Substitutions in a nanobody modelled against a mycobacterial three-helix bundle protein

The target was a three-helix bundle dimerization domain-containing protein from an unclassified Mycobacterium, possibly represented here by a single domain.

Target sequence: MVVGVEIRSSEWTAIKQVVDRLKESFPAIAPDTVTLTVHHNHARYDGRRIRDFVPLLVERDARNELSRLQS

Starting nanobody, numbered sequentially along the chain: EVQLVESGGGLVRAGGSLRLSCAASLRGIDLSRVVMGWFRQDPGKEREFVAAILLGSGGTSYPDSVKGRFTISKDNARNAVYLQMNNLKPEDTAVYYCAVLVRIIGSPLQQVYWGQGTQVTVSS

Here is the predicted structure of the unmutated complex.
Amino acid sequence: MVVGVEIRSSEWTAIKQVVDRLKESFPAIAPDTVTLTVHHNHARYDGRRIRDFVPLLVERDARNELSRLQS
Amino acid sequence: EVQLVESGGGLVRAGGSLRLSCAASLRGIDLSRVVMGWFRQDPGKEREFVAAILLGSGGTSYPDSVKGRFTISKDNARNAVYLQMNNLKPEDTAVYYCAVLVRIIGSPLQQVYWGQGTQVTVSS
């Protein structure tokens, strides 16, 4: 977490970091496929009341999906 | 088999609005597994994610840069998605691309399909 005055949402920052990490983890998969896979999984949590773990769940779900593409 | 056609781009003054449309041909595809979205790209830069919608549930995802200003929606009867862009800023100037991610279970045959793009220009 960056200390300071920022206007941006921490959830979006975390999701963007998920995208960046998964692009590094799966360099053989097209970057746009990684991006859409992450946002697909993020959109599945739209409307959830408790959001504290959304980025963690999104990363888990997207990583599992991307790993299956490489099997 | 998958075809995407964007429309609705144009020139608008800052503070204005535009509505982009993406007509999709998704014959034989289980829509409950489909995500569609919008990306944008300035010349010489990487493509930037703008919005996504799940065709099954209608769940959405946006970056902070457009959240509250842009709304993605779907129209099942027309096989279309829309991007309502309000309070446009010069930094929103880009070519906007519709995209769809089609998943094939148990296969590396997962593919993103792109439209041809529609230009949005926001003047100050």

Every structure and every effect on binding described here came from computation rather than experiment.

The V112->L mutant, altered in CDR3, came out behind the starting design in the prediction. Valine had rested against target T33 and L36, whereas leucine met D32 and T33 and lost L36. Nanobody F49 also lost contact with target W12. The longer side chain probably fitted this helical surface less well, and the starting sequence remained the working design.

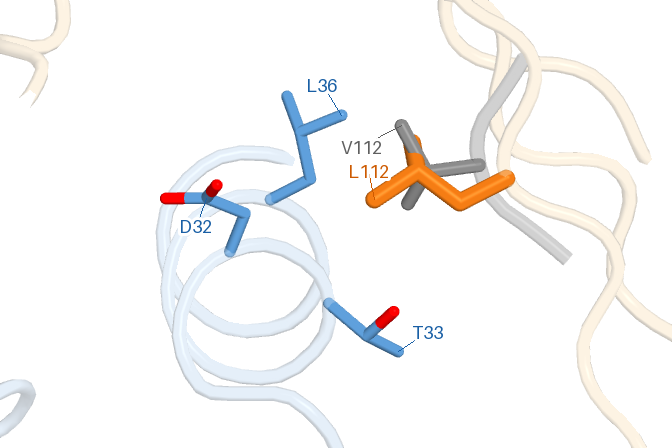
V112->L beside target D32, T33 and L36, with the old side chain in gray, the new one in orange and target residues in blue. Each close-up shows one of several predicted models, with close polar atoms joined by dashes; the text follows the consensus of the predictions, so the two can differ.

With V112->T, predicted binding was greatly reduced, and no reliable binding arrangement emerged. Threonine has nearly the shape of valine but replaces a methyl group with a hydroxyl. Together with the leucine result, this suggested that the surface at target T33 and L36 suited a side chain both compact and nonpolar.

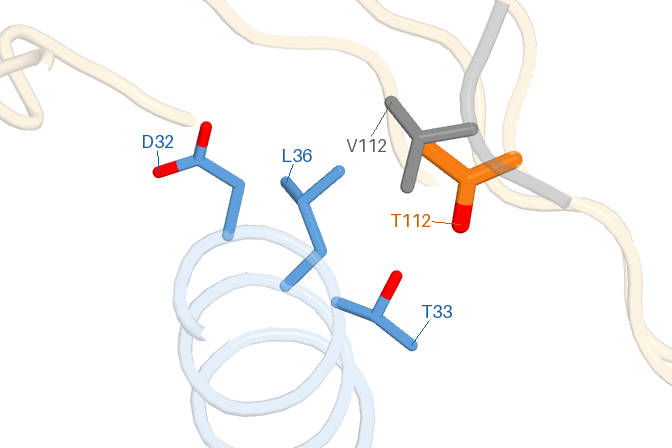
V112->T with target D32, T33 and L36.

L101->K, also in CDR3, left predicted binding essentially unchanged and was not adopted. Lysine kept leucine's contact with target L36, while adding contact with T37, a hydrogen bond to H40 and a salt bridge with E65. The cost of drawing a charged group out of water may have offset these new interactions.

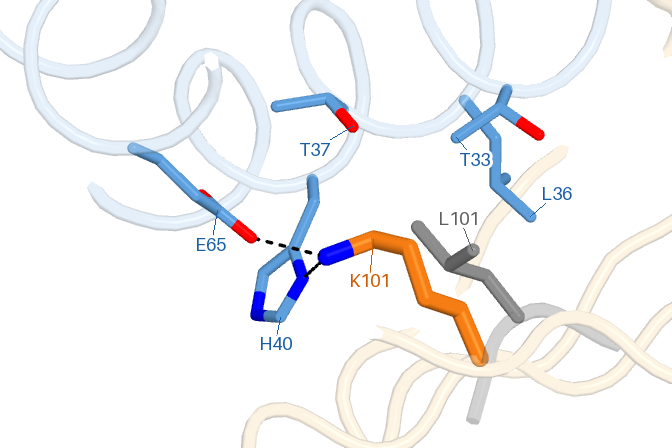
L101->K with target T33, L36, T37, H40 and E65.

The CDR2 substitution A52->N was predicted to be very harmful. Alanine had only grazed target H39, and the asparagine mutant could not be placed on the target with confidence. A residue that makes little contact can still matter by being small, and there may have been no room here for an amide.

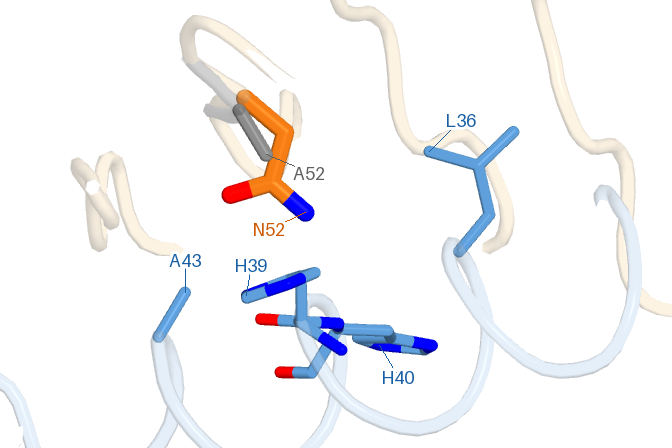
A52->N laid onto the working design's pose, with target L36, H39, H40 and A43.

G59->S, further along CDR2, came out far behind in the prediction and gave no dependable model of the complex. Glycine had made only marginal contact with target A43 and D46. Serine might have crowded these residues or disfavored a backbone conformation available to glycine, but the contacts did not distinguish the two explanations.

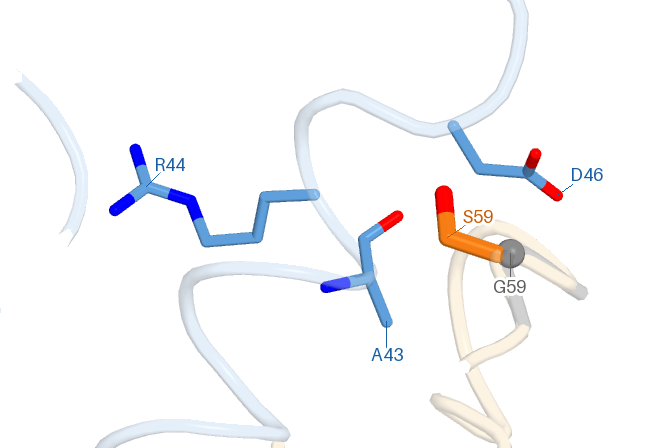
G59->S overlaid on the working design's pose, with target A43, R44 and D46.

The S61->Y mutant was expected to be a much weaker binder. This CDR2 serine had hydrogen-bonded to target H39 and H42 while lying against H42 and A43. With tyrosine, the position of the nanobody became uncertain. Although tyrosine also carries a hydroxyl, its ring was probably too large for a site so close to the target helix.

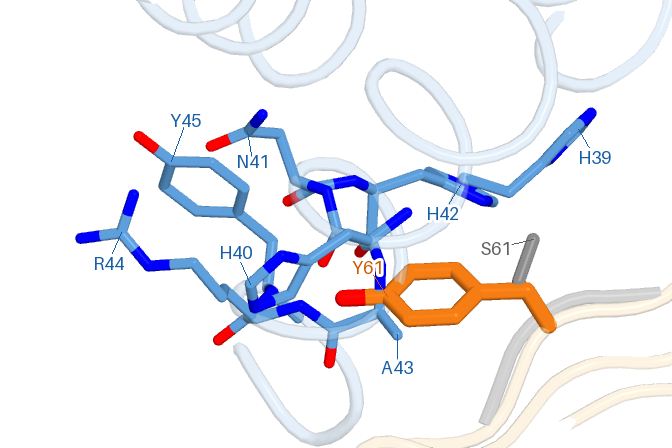
S61->Y placed on the working design's pose, with target H39, H40, N41, H42, A43, R44 and Y45.

Predicted binding was improved by Q110->R in CDR3. Glutamine had hydrogen-bonded to target E65 and touched L69, whereas arginine formed a salt bridge with E65 and a hydrogen bond to H40. Nanobody L109 took up contact with target L69, and nanobody R103 lost its own salt bridge with E65. The long cationic side chain may have helped by engaging the acid and the histidine together. This mutant became the working design.

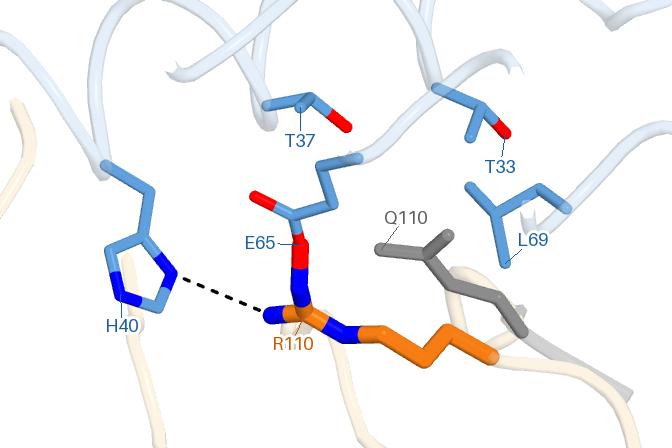
Q110->R with target T33, T37, H40, E65 and L69.

On the new working design, L101->V was predicted to bind far more weakly. Valine still touched target L36, but the nanobody shifted. Its P63 left target W12, L109 left L69, and R110 lost the hydrogen bond to H40. New contacts from nanobody S61, R103 and P108 to target H39, H40 and R68, respectively, did not compensate. Leucine and lysine both reach further than valine, so length at position 101 may have helped maintain the original orientation.

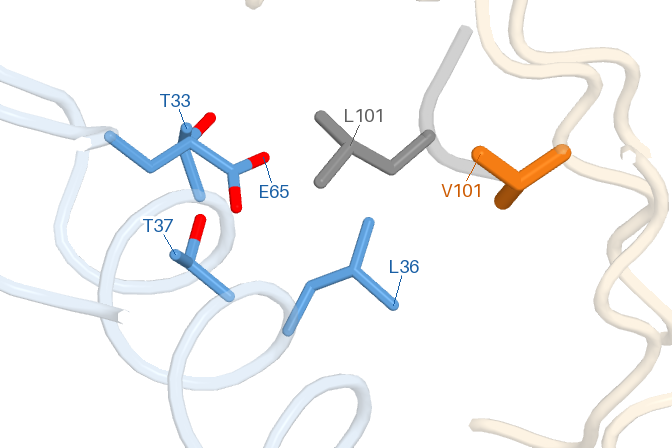
L101->V with target T33, L36, T37 and E65.

V35->A, in CDR1, greatly reduced predicted binding. Both valine and alanine lay against target H40, so the contacts alone did not explain the size of the effect. Removing two methyl groups could have loosened the packing around the histidine ring.

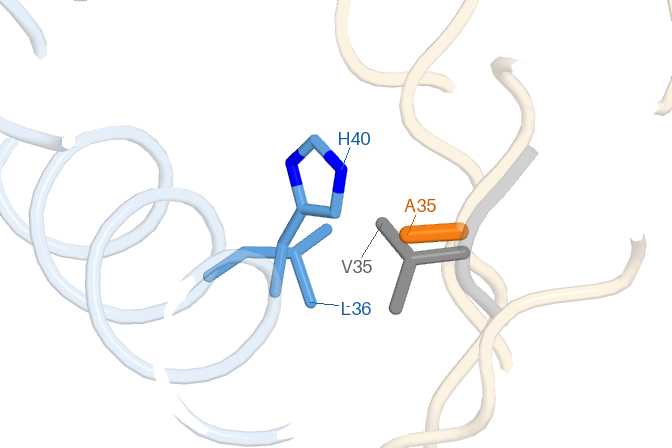
V35->A with target L36 and H40.

The CDR3 mutant L109->K came out ahead in the prediction and became the working design, retaining R110. Like leucine, lysine lay against target L69, and it formed no new salt bridge or hydrogen bond. The contacts left the gain unexplained, although lysine could plausibly have covered L69 with its hydrocarbon segment while presenting a charged tip to water.

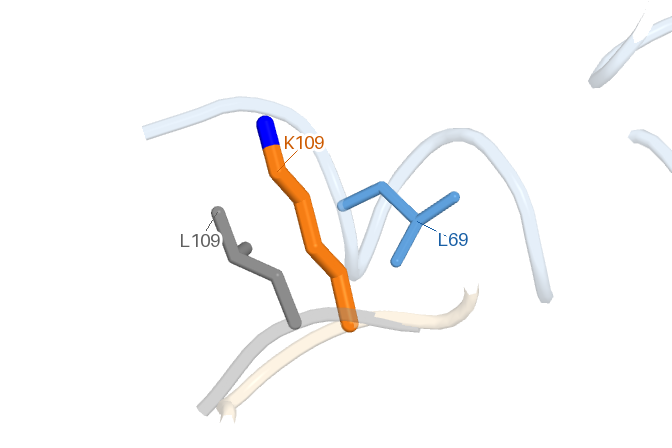
L109->K with target L69.

V35->E was predicted to be strongly harmful relative to this working design. Where valine had sat against target H40, glutamate yielded no trustworthy arrangement of the two proteins. An acid can pair with histidine, but this result and that for alanine were more consistent with a need for nonpolar bulk of about valine's size.

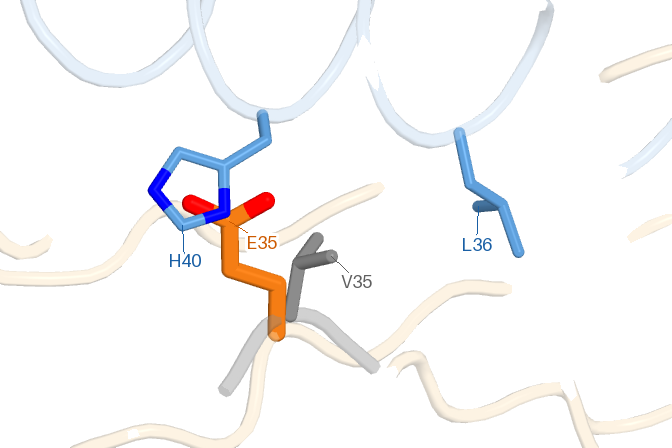
V35->E superimposed on the working design's pose, with target L36 and H40.

The L101->R mutant was expected to be a weaker binder. Arginine preserved the contact with target L36, added contact with T37, hydrogen-bonded to T37 and H40, and formed a salt bridge with E65. Nanobody V35 also gained contact with target L36. However, nanobody R110 lost both its hydrogen bond and its packing with H40, suggesting that the two arginines competed for one site. Lysine at 101 had been tolerated when position 110 was still glutamine.

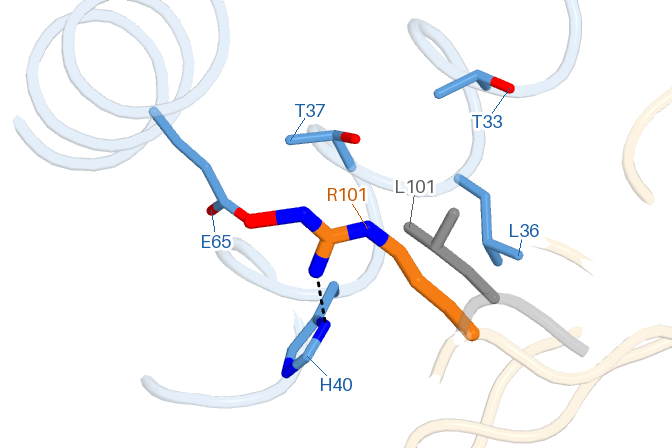
L101->R with target T33, L36, T37, H40 and E65.

Predicted binding was reduced by T60->V in CDR2. Threonine had hydrogen-bonded to D46, in a target loop, through both its backbone and its side chain. Valine kept only the backbone bond. Because the two residues are similar in shape, the missing hydroxyl was the likely cause.

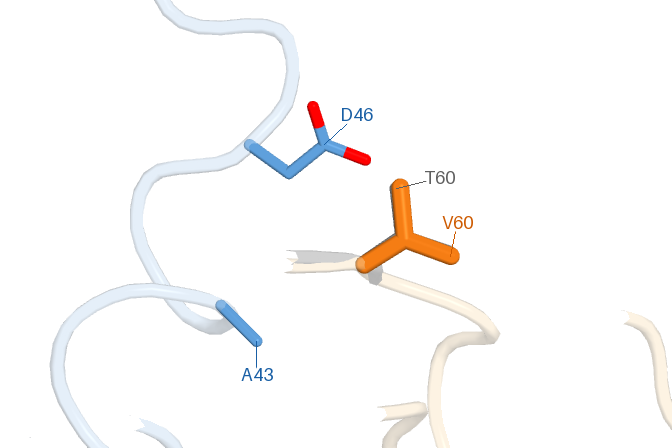
T60->V with target A43 and D46.

A52->L came out far behind the working design in the prediction. In place of alanine's glancing contact with target H39, there was no well-defined complex. Polar asparagine and nonpolar leucine thus gave the same result, which pointed to size rather than polarity as the constraint.

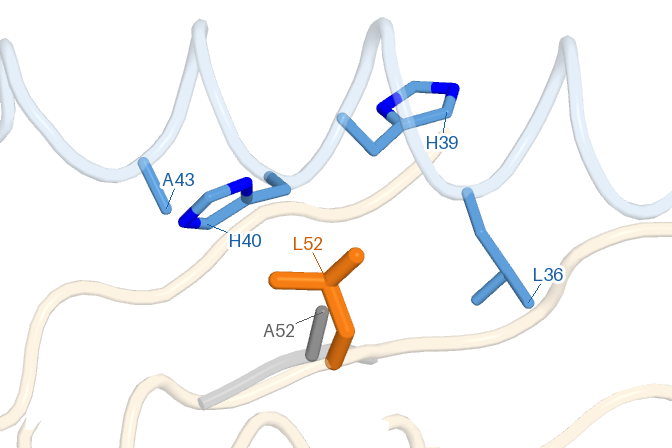
A52->L with target L36, H39, H40 and A43.

The CDR2 mutant L54->Y was predicted to bind much more weakly. Leucine had covered target H40, A43 and R44. Tyrosine instead met H39, H42 and A43, hydrogen-bonding to H42, and the nanobody moved. Its R33 backbone bonded to target H40, V35 touched H39, and S57 bonded to D46. In exchange, nanobody T60 lost both bonds to target D46, and S61 lost its bond to H42. The ring apparently could not be accommodated without disrupting these CDR2 interactions.

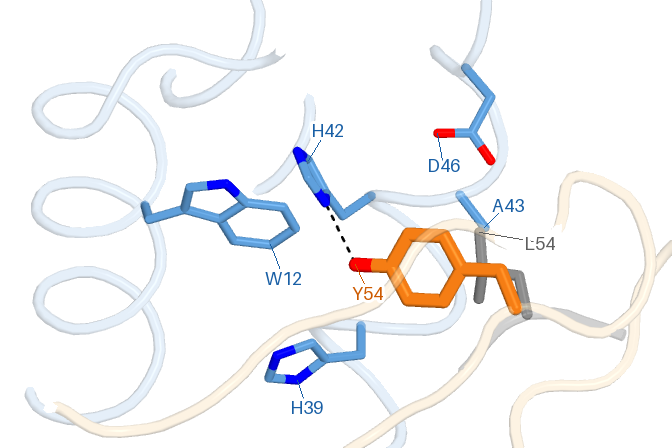
L54->Y with the earlier nanobody laid onto the mutant's pose, and target W12, H39, H42, A43 and D46.

L54->T also caused a large reduction in predicted binding, with no convincing placement of the nanobody. Shorter and more polar than leucine, threonine probably could not span target H40, A43 and R44. Together with tyrosine, it suggested that this patch suited an aliphatic side chain of intermediate size.

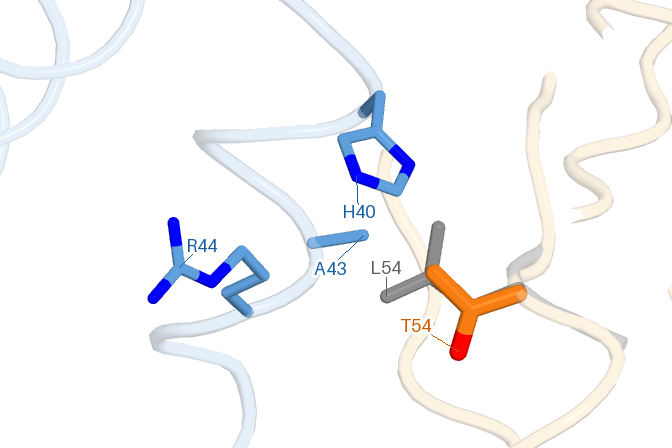
L54->T with target H40, A43 and R44.

The best design overall carried L109->K/Q110->R. It was predicted to bind more tightly than the starting nanobody, and its interface was modelled with confidence.

Final sequence: EVQLVESGGGLVRAGGSLRLSCAASLRGIDLSRVVMGWFRQDPGKEREFVAAILLGSGGTSYPDSVKGRFTISKDNARNAVYLQMNNLKPEDTAVYYCAVLVRIIGSPKRQVYWGQGTQVTVSS

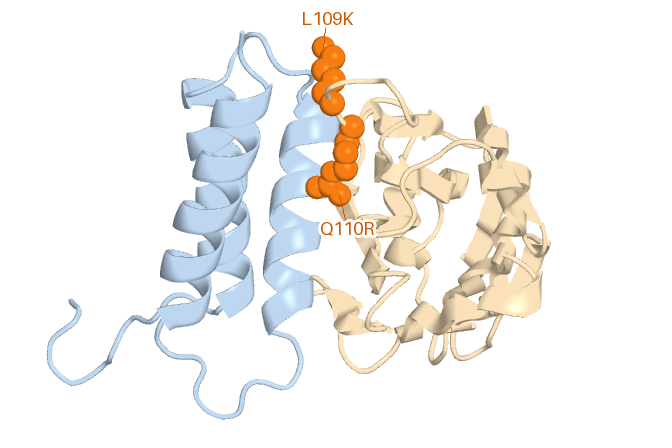
The final complex, with the target in pale blue, the nanobody in pale orange and the side chains that differ from the start as orange spheres.

Taken together, the predictions favored closely fitted nonpolar side chains against the target's helical surface: nanobody V112 on T33 and L36, L101 on L36, V35 on H40, and L54 across H40, A43 and R44. Framework residues extended the modelled interface, although none was varied. Nanobody F39 met target T35 and L36, F49 met W12 and H39, and W114 met D32, while P63 and D64 lay against W12, with D64 also hydrogen-bonding to target S10.

In CDR2, the predictions favored small residues at 52 and 59, serine at 61 to bond with target H39 and H42, and threonine at 60 to bond with target D46. Both predicted gains came from positive residues in CDR3, with R110 linking target H40 and E65, and K109 lying against target L69. Nanobody R33 also engaged H40 and E65 in the final model but was never varied.

The predictions argued against enlarging nanobody positions 52, 59, 61 or 112, shortening 35, 54 or 101, and placing tyrosine at 54. They also disfavored polar replacements at 35 or 112, loss of the hydroxyl at 60, and an arginine at 101 alongside R110. Added hydrogen bonds and salt bridges did not by themselves improve predicted binding, particularly when they came at the expense of existing contacts.